# Tuning a minibinder against a polymerase nucleotidyl transferase domain-containing protein

The target is a polymerase nucleotidyl transferase domain-containing protein from Enterobacterales.

Target sequence: MEKPSFPPLLTAGFHDMDSDGIKSLCVDTFPKSVRRSMLYCNFIQLIEQFKLVNQQCLCFSEVWIDGSFTTEKPEPDDIDILVVVDYLALNSLPNTLMPLVSSLLNRDFIKENYSIDVLLLPENHPEIDYSERRSYWRGWFGFDRKENPKGLVRVML

Starting binder sequence: MMTPAEALANLLRLRTEYRRDYRRARRAGDEEEAINAEISDIFVTMLFRRLKRAVAEEDREARRRR

Co-folded model of the target and the binder:
């Protein structure tokens, strides 16, 4: 019963934000937090890597932020995200981007270097129903441990 | 900066680890982790195959230039 023990910062549903909105909501409202500023900087650096790939191969479409970073918890340990990845687009990935993308898909590397827990949601995979899998994760992240609705931050890439 | 050979080795290692993680998660009944490991395996496997092919093509071209 301890997971989502802190009140969510957002009402139910997706809340589309850019970097400034996330900073305002998750960092500036916690001026005494030591970890939130560092976590935000790491998140922005990771987002820039996704955007760098997208300049040549539009592989990453959305990032969802959930977990304690979007709650009233003063010192979250990490940021939990979901990344929507175009499986078909990755099949056409330029070879020069292969090392970068391999690092971005390495969950342990991302956790160790950014303090971010990454979950991947494939789009355009021939054997995975995107709408069904997306709905599953929306249900999973859209409620707290007590089944109260909570909001998610969404970054469009 | 990682070389193509190093990247290929890392992808092979990751694929092996995710397949092991998947089996472990399934035995433990951890559905979220099982899904996550399976999806990670799918992406890494595709990149591994793509990079392996690219390295082979590069080696063939280098031999022609010699």
């Amino acid at each position: 019963m301890e997971k989502p023990s802190f009140p969510p910062l957002l009402t139910a549903g997706f809340h589309d934000m850019d970097s400034d909105g996330i900073k305002s909501l998750c960092v500036d409202t916690f001026p005494k937090s030591v970890r939130r500023s560092m976590l935000y900087c790491n998140f922005i650096q990771l987002i820039e890597q996704f955007k760098l790939v997208n300049q040549q191969c539009l592989c990453f479409s959305e990032v969802w932020i959930d977990g304690s970073f979007t709650t009233e918890k003063p010192e979250p340990d990490d940021i939990d995200i979901l990344v929507v990845v175009d499986y078909l687009a990755l099949n056409s990935l330029p070879n020069t981007l292969m090392p970068l993308v391999s690092s971005l898909l390495n969950r342990d590397f991302i956790k160790e270097n950014y303090s971010i827990d990454v979950l991947l949601l494939p789009e355009n995979h021939p054997e995975i129903d995107y709408s069904e899998r997306r709905s599953y994760w929306r249900g999973w992240f859209g409620f707290d441990r007590k089944e109260n609705p909570k909001g998610l931050v969404r970054v469009m890439l | 900066m990682m070389t193509p050979a190093e990247a290929l080795a890392n992808l092979l290692r990751l694929r092996t680890e995710y397949r092991r993680d998947y089996r472990r998660a399934r035995r433990a009944g951890d559905e979220e982790e099982a899904i996550n490991a399976e999806i990670s395996d799918i992406f890494v496997t595709m990149l591994f195959r793509r990079l392996k092919r690219a390295v082979a093509e590069e080696d063939r071209e280098a031999r022609r230039r010699r």

All structures and binding outcomes here are computed predictions, not measurements.

## 1. Arg50Gln

The Arg50Gln variant is predicted to keep the binding strength of the starting sequence, which remains the working design. In the binder's second helix, Arg50 hydrogen bonds to the target backbone at Leu90, Asn91 and Leu93. Glutamine keeps only the Leu90 bond while resting against target Asn91 and Met98, so the full network appears dispensable.

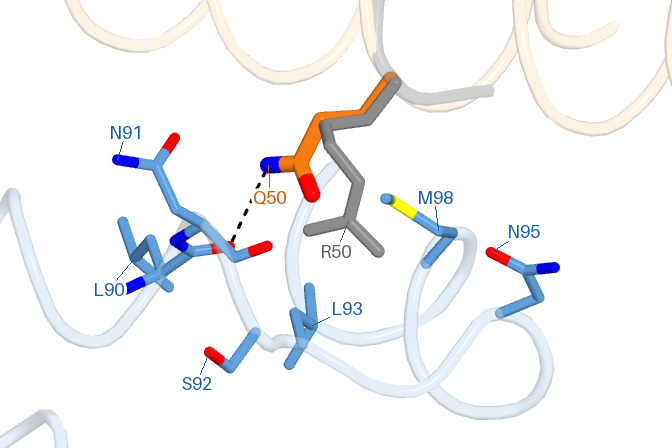
Arg50Gln, with the old side chain in gray, the new one in orange, and target residues including Leu90, Asn91 and Leu93 in blue. Throughout, dashed lines are the polar contacts of just the one model drawn; only those that persist from model to model count as bonds in the text.

## 2. Ile35Tyr

Carrying Ile35Tyr, the binder is predicted to be no different in strength from the working design. Ile35, in the second helix, lies against target Tyr136 and Trp137. Tyrosine keeps Trp137, trades Tyr136 for Leu119 and Arg133, and hydrogen bonds to the target's Leu120 backbone. The wider reach brings no evident benefit, and isoleucine stays.

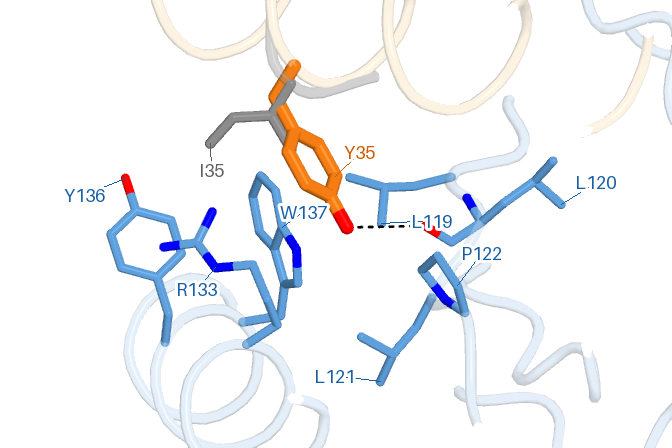
Ile35Tyr beside target Leu119, Leu120, Arg133, Tyr136 and Trp137.

## 3. Pro4Phe

With Pro4Phe, predicted binding improves greatly. Pro4, near the start of the binder's first helix, has no lasting contact with the target, whereas phenylalanine lies across target Asn95, Thr96 and Pro99. The ring probably helps by burying surface that proline leaves exposed. Elsewhere, binder Val44 comes to touch target Leu105. This variant becomes the working design.

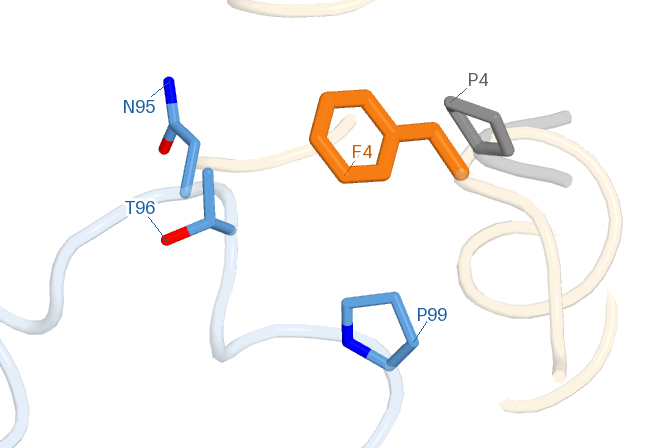
Pro4Phe with target Asn95, Thr96 and Pro99.

## 4. Ala7Met/Ile35Val

Ala7Met/Ile35Val loosens the binder's modelled grip considerably. In the first helix, methionine adds target Met98 to alanine's contact with Pro99, but nearby binder residues Met2, Phe4 and Leu11 each lose a contact. Valine at 35 only grazes target Arg133 and Trp137. Either crowding at 7 or thinner packing at 35 could be responsible, and both mutations are dropped.

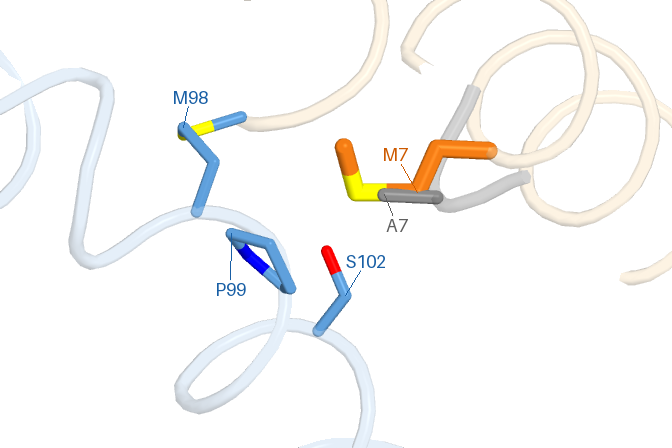
Ala7Met near target Met98, Pro99 and Ser102.

## 5. Leu11His/Ile39Trp

Computed binding after Leu11His/Ile39Trp is far worse than that of the working design. Histidine, in the first helix, keeps leucine's contact with target Ser102 and adds a hydrogen bond. In the second helix, Ile39 touches target Leu120 and Pro122, and tryptophan spreads further to Leu119, Leu121, Arg133 and Trp137. Yet binder Met2, Phe4 and Ala7 lose contacts. The bulky ring may shift the binder, though histidine's share cannot be separated.

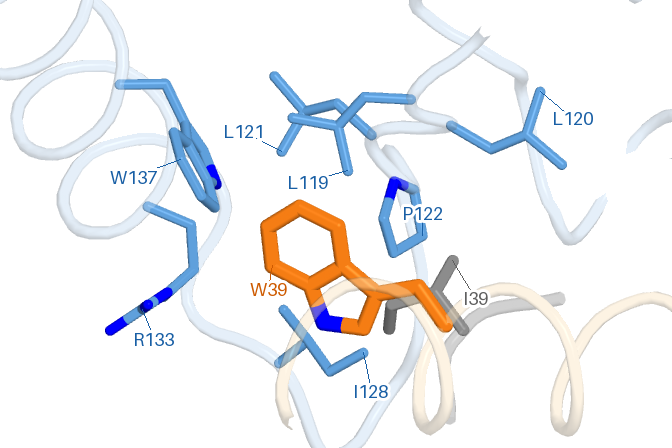
Ile39Trp among target Leu119, Leu120, Pro122, Arg133 and Trp137.

## 6. Phe43His/Met46Leu

With Phe43His/Met46Leu, the binder is expected to grip the target much less well. Phe43, in the second helix, fills a hydrophobic pocket of target Val85, Tyr87, Leu90, Leu105, Leu120 and Pro122. Histidine loses Tyr87 and brings polar nitrogens into this oily site. Leucine at 46 retains methionine's contacts with target Tyr87, Leu90 and Asn91, which makes histidine the likelier cause without proving it.

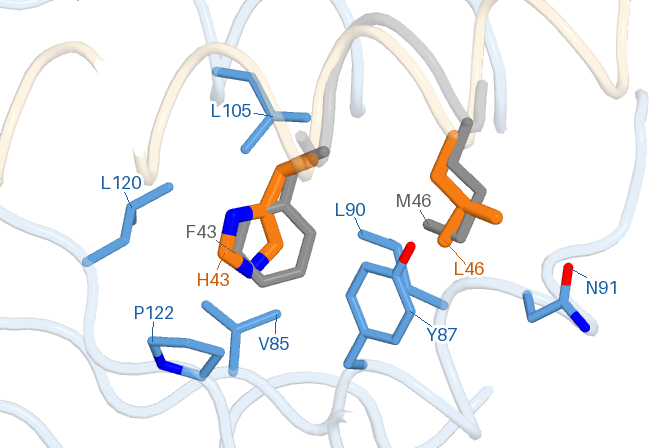
Phe43His/Met46Leu with target Val85, Tyr87, Leu90, Asn91 and Leu120.

## 7. Phe43Gln

The Phe43Gln variant loses a great deal of predicted strength against the working design. Where phenylalanine fills the target's pocket, glutamine cannot be placed reliably, so its contacts are unknown. A flexible, polar amide is presumably a poor substitute for a ring among nonpolar side chains.

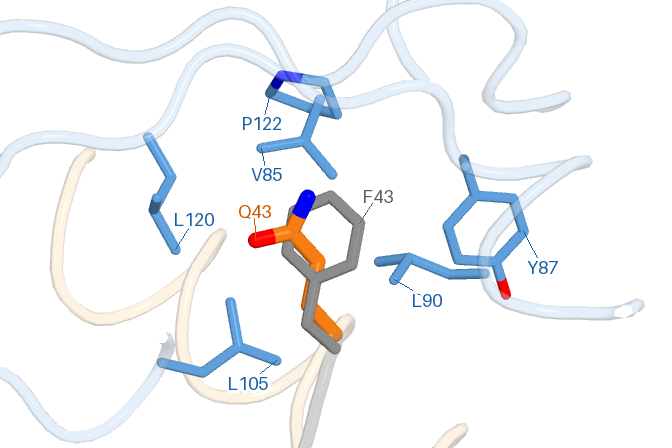
Phe43Gln with target Val85, Tyr87, Leu90, Leu105, Leu120 and Pro122.

## 8. Val44Thr

Carrying Val44Thr, the binder is predicted to be weaker than the working design. Val44, in the second helix, touches target Leu105, while threonine, similar in shape but polar, makes no stable contact. Binder Tyr18 also loses its hydrogen bond to the Leu105 backbone and its packing against target Arg107, and binder Asp21 loses its salt bridge to Arg107. A small hydrophobic contact may thus steady its surroundings.

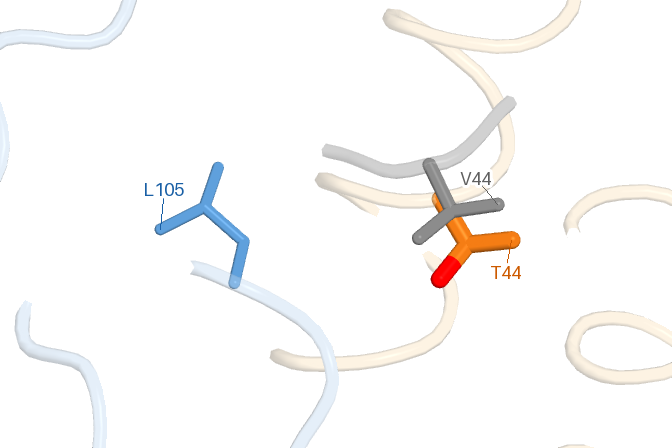
Val44Thr next to target Leu105.

## 9. Leu14His/Glu33Gln

With Leu14His/Glu33Gln, modelled binding suffers badly. Histidine, in the first helix, keeps leucine's contact with target Asn106 and adds a hydrogen bond. In the second helix, neutral glutamine gives up Glu33's salt bridge to target Arg107, and binder Tyr18 again loses contacts with Leu105 and Arg107. The missing charge pair is a plausible cause, but neither mutation is tested alone.

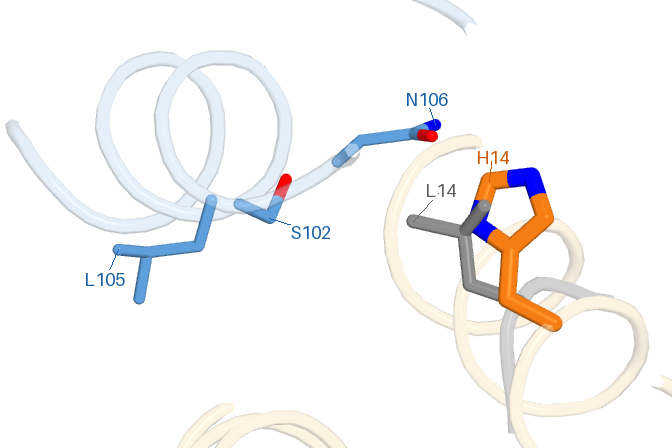
Leu14His beside target Ser102, Leu105 and Asn106.

## 10. Phe43Tyr

Phe43Tyr sharply loosens the binder's computed grip. Tyrosine keeps most of phenylalanine's pocket contacts and hydrogen bonds to the target's Val85 backbone, but loses Leu105, while binder Arg50 loses a hydrogen bond to target Asn95. The new bond probably fails to repay the cost of fitting a hydroxyl into the pocket and stripping it of water. Phe43 stays.

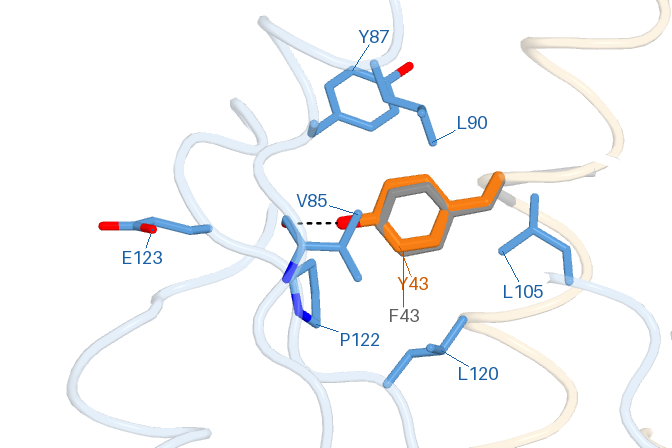
Phe43Tyr among target Val85, Tyr87, Leu90, Leu105 and Pro122.

## 11. Glu32Tyr

Predicted binding after Glu32Tyr is on par with that of the working design. Glu32, early in the second helix, lies against target Trp137 and Trp140 and hydrogen bonds to the latter. Tyrosine keeps both tryptophans and exchanges the bond for contact with target Leu119 and Phe141. The trade seems even, and is not carried forward.

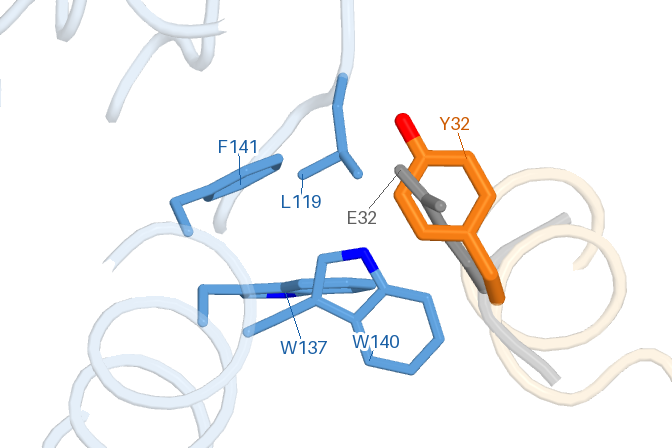
Glu32Tyr with target Leu119, Trp137, Trp140 and Phe141.

## 12. Asn36Gln

With Asn36Gln, the binder is expected to hold the target less well. Asn36, in the second helix, touches target Arg107 and Leu119 and hydrogen bonds to the Val118 backbone. Glutamine retains only Leu119. Its amide is the same, but the extra methylene probably carries it out of bonding position.

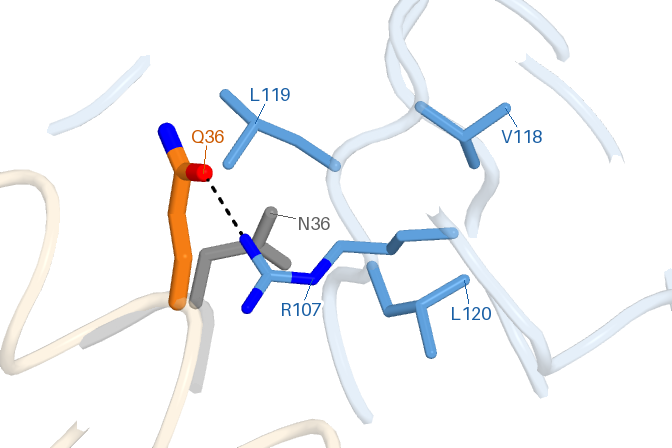
Asn36Gln near target Arg107, Val118, Leu119 and Leu120.

## 13. Glu32Pro/Ile39Thr

The Glu32Pro/Ile39Thr variant gains predicted strength over the working design. Proline still lies against target Trp137 and Trp140, without glutamate's hydrogen bond, and threonine keeps isoleucine's contacts with target Leu120 and Pro122. Binder Glu31 gains packing against target Tyr136, as does binder Ile35 against target Arg133, while a few other contacts lapse. Proline may stiffen the start of the helix, but the contacts do not clearly explain the gain or assign it to either mutation. Both enter the working design.

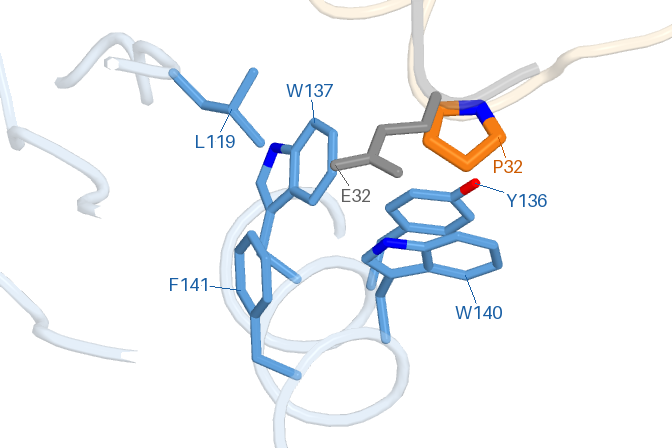
Glu32Pro beside target Tyr136, Trp137 and Trp140.

## 14. Phe4Trp/Pro32Val

Carrying Phe4Trp/Pro32Val, the binder is modelled as weaker than the new working design. Tryptophan keeps target Asn95 and Pro99 but loses Thr96, while valine meets the same target tryptophans as proline. Binder Asn36 also loses its backbone hydrogen bond, which in the working design now goes to target Leu120. A poorer ring fit or the loss of proline's rigidity could each contribute.

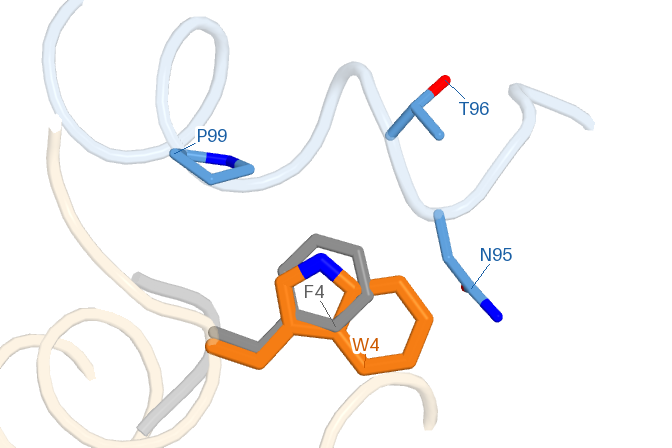
Phe4Trp with target Asn95, Thr96 and Pro99.

## 15. Phe4Thr/Ile42Met

With Phe4Thr/Ile42Met, computed binding is essentially unaffected. Threonine gives up all of Phe4's target contacts. In the second helix, position 42 moves from target Tyr87 to His125 and Ile128. Given phenylalanine's earlier benefit, methionine's longer reach may be offsetting a loss, although it is not tested alone. The working design keeps Phe4 and Ile42.

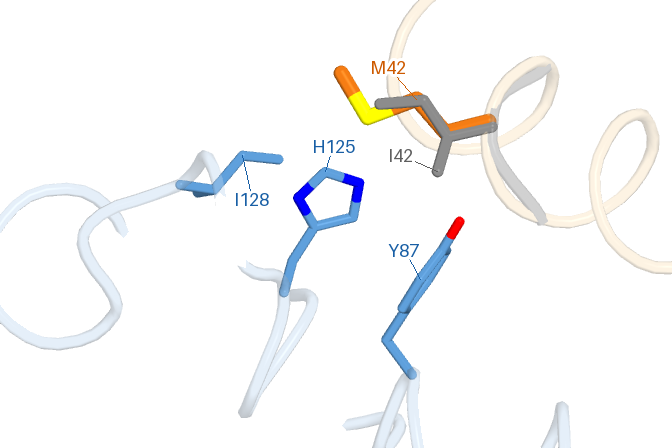
Ile42Met near target Tyr87, His125 and Ile128.

## 16. Asn36Trp/Ser40Arg

Asn36Trp/Ser40Arg loosens the binder's predicted hold. Tryptophan touches target Arg107, Asp117, Leu119 and Trp137 but forfeits asparagine's bond to the Leu120 backbone. A helical turn away, Ser40 only brushes target Leu120, whereas arginine presses against it and sets a positive charge beside target Arg107. Both the lost bond and charge repulsion could hurt.

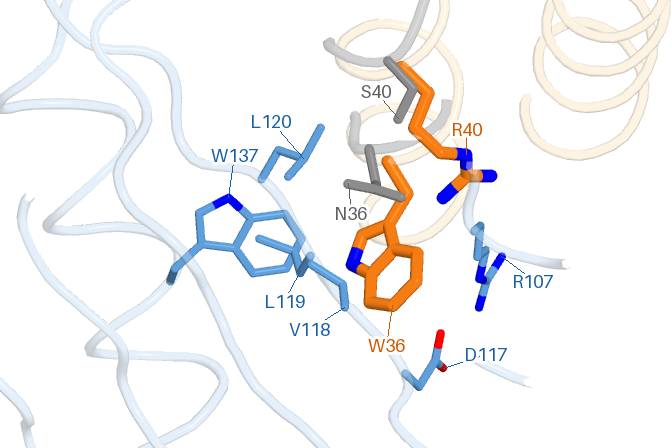
Asn36Trp/Ser40Arg among target Arg107, Asp117, Leu119, Leu120 and Trp137.

## 17. Leu11Ser

Modelled binding after Leu11Ser is level with that of the working design. Serine loses leucine's contact with target Ser102. Other contacts rearrange, with binder Glu38 gaining a salt bridge to target Arg133 and binder Asn36 losing its backbone bond. Leucine's packing against this small polar residue seems to matter little, but with no gain, Leu11 stays.

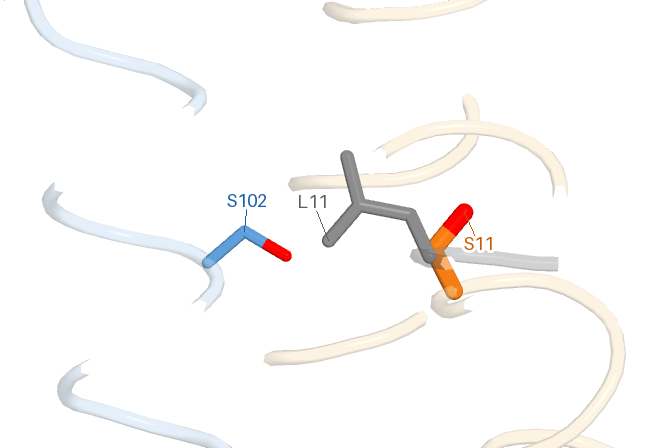
Leu11Ser next to target Ser102.

## 18. Ile35Thr

With Ile35Thr, the binder is expected to grip the target about as well as before. Threonine keeps isoleucine's contacts with target Arg133 and Trp137 but not Tyr136, which also loses its hydrogen bond to binder Glu31. Like the tyrosine variant, this suggests a fairly tolerant position. The working design is unchanged.

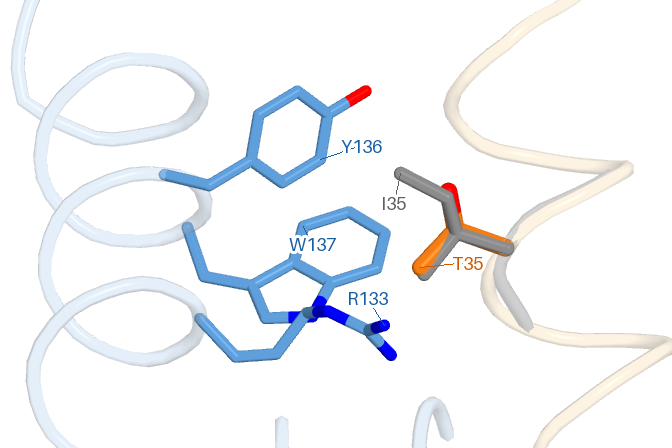
Ile35Thr beside target Arg133, Tyr136 and Trp137.

## 19. Ile35Thr/Ser40Glu

The Ile35Thr/Ser40Glu variant keeps roughly the predicted strength of the working design. Here threonine preserves isoleucine's contacts with target Arg133, Tyr136 and Trp137. Glutamate, like serine, stays at the margin, skimming target Arg107, Val118 and Leu120. Its charge complements Arg107, but no salt bridge forms, which may explain the lack of gain. Neither mutation is kept.

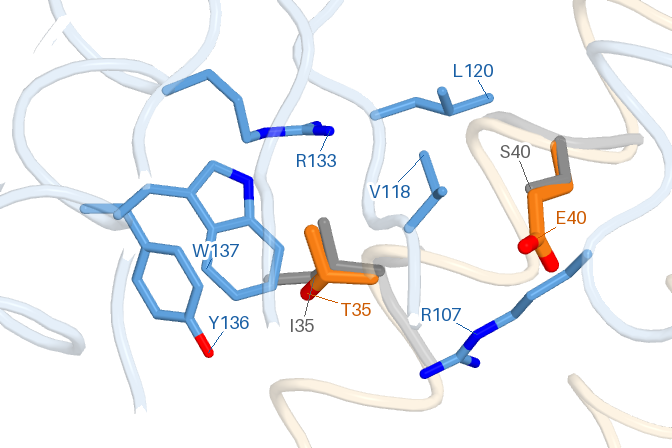
Ile35Thr/Ser40Glu with target Arg107, Leu120, Arg133, Tyr136 and Trp137.

## What the predictions favor

The best design is variant 13, which carries Pro4Phe/Glu32Pro/Ile39Thr and is predicted to bind far better than the start, with a confidently modelled interface.

Final binder sequence: MMTFAEALANLLRLRTEYRRDYRRARRAGDEPEAINAETSDIFVTMLFRRLKRAVAEEDREARRRR

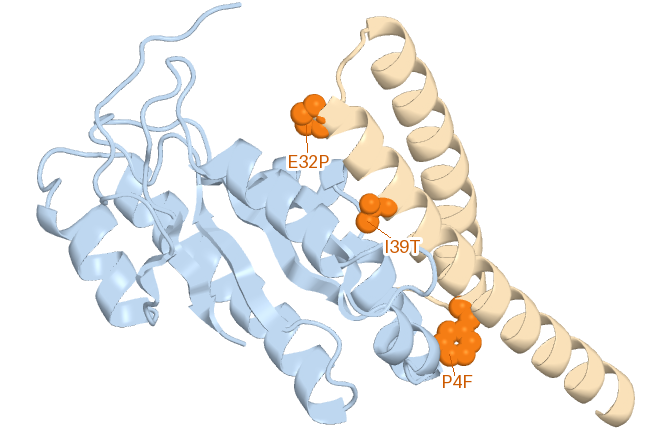
The final complex, with the target in pale blue, the binder in pale orange, and the Pro4Phe, Glu32Pro and Ile39Thr side chains as orange spheres.

The predictions favor a nonpolar center, with binder Phe43 in the pocket around target Val85, Leu90 and Leu120, and valine beside it at 44. At one end of the interface they favor phenylalanine at 4, covering target Asn95, Thr96 and Pro99. Toward the other, they favor proline at 32, against target Trp137 and Trp140, together with threonine at 39. Among the binder's polar residues, Asn36 has the length to bond with the target backbone, and Glu33 and Tyr18 appear worth keeping beside target Arg107. Binder positions 11, 35 and 50 tolerate some substitutions without gaining from them.

The predictions argue against polar groups at 43 or 44 and a longer side chain at 36. Less certainly, because the evidence comes from paired mutations, they also disfavor extra bulk at 7 or 39 and a positive charge at 40, even where those side chains touch more of the target.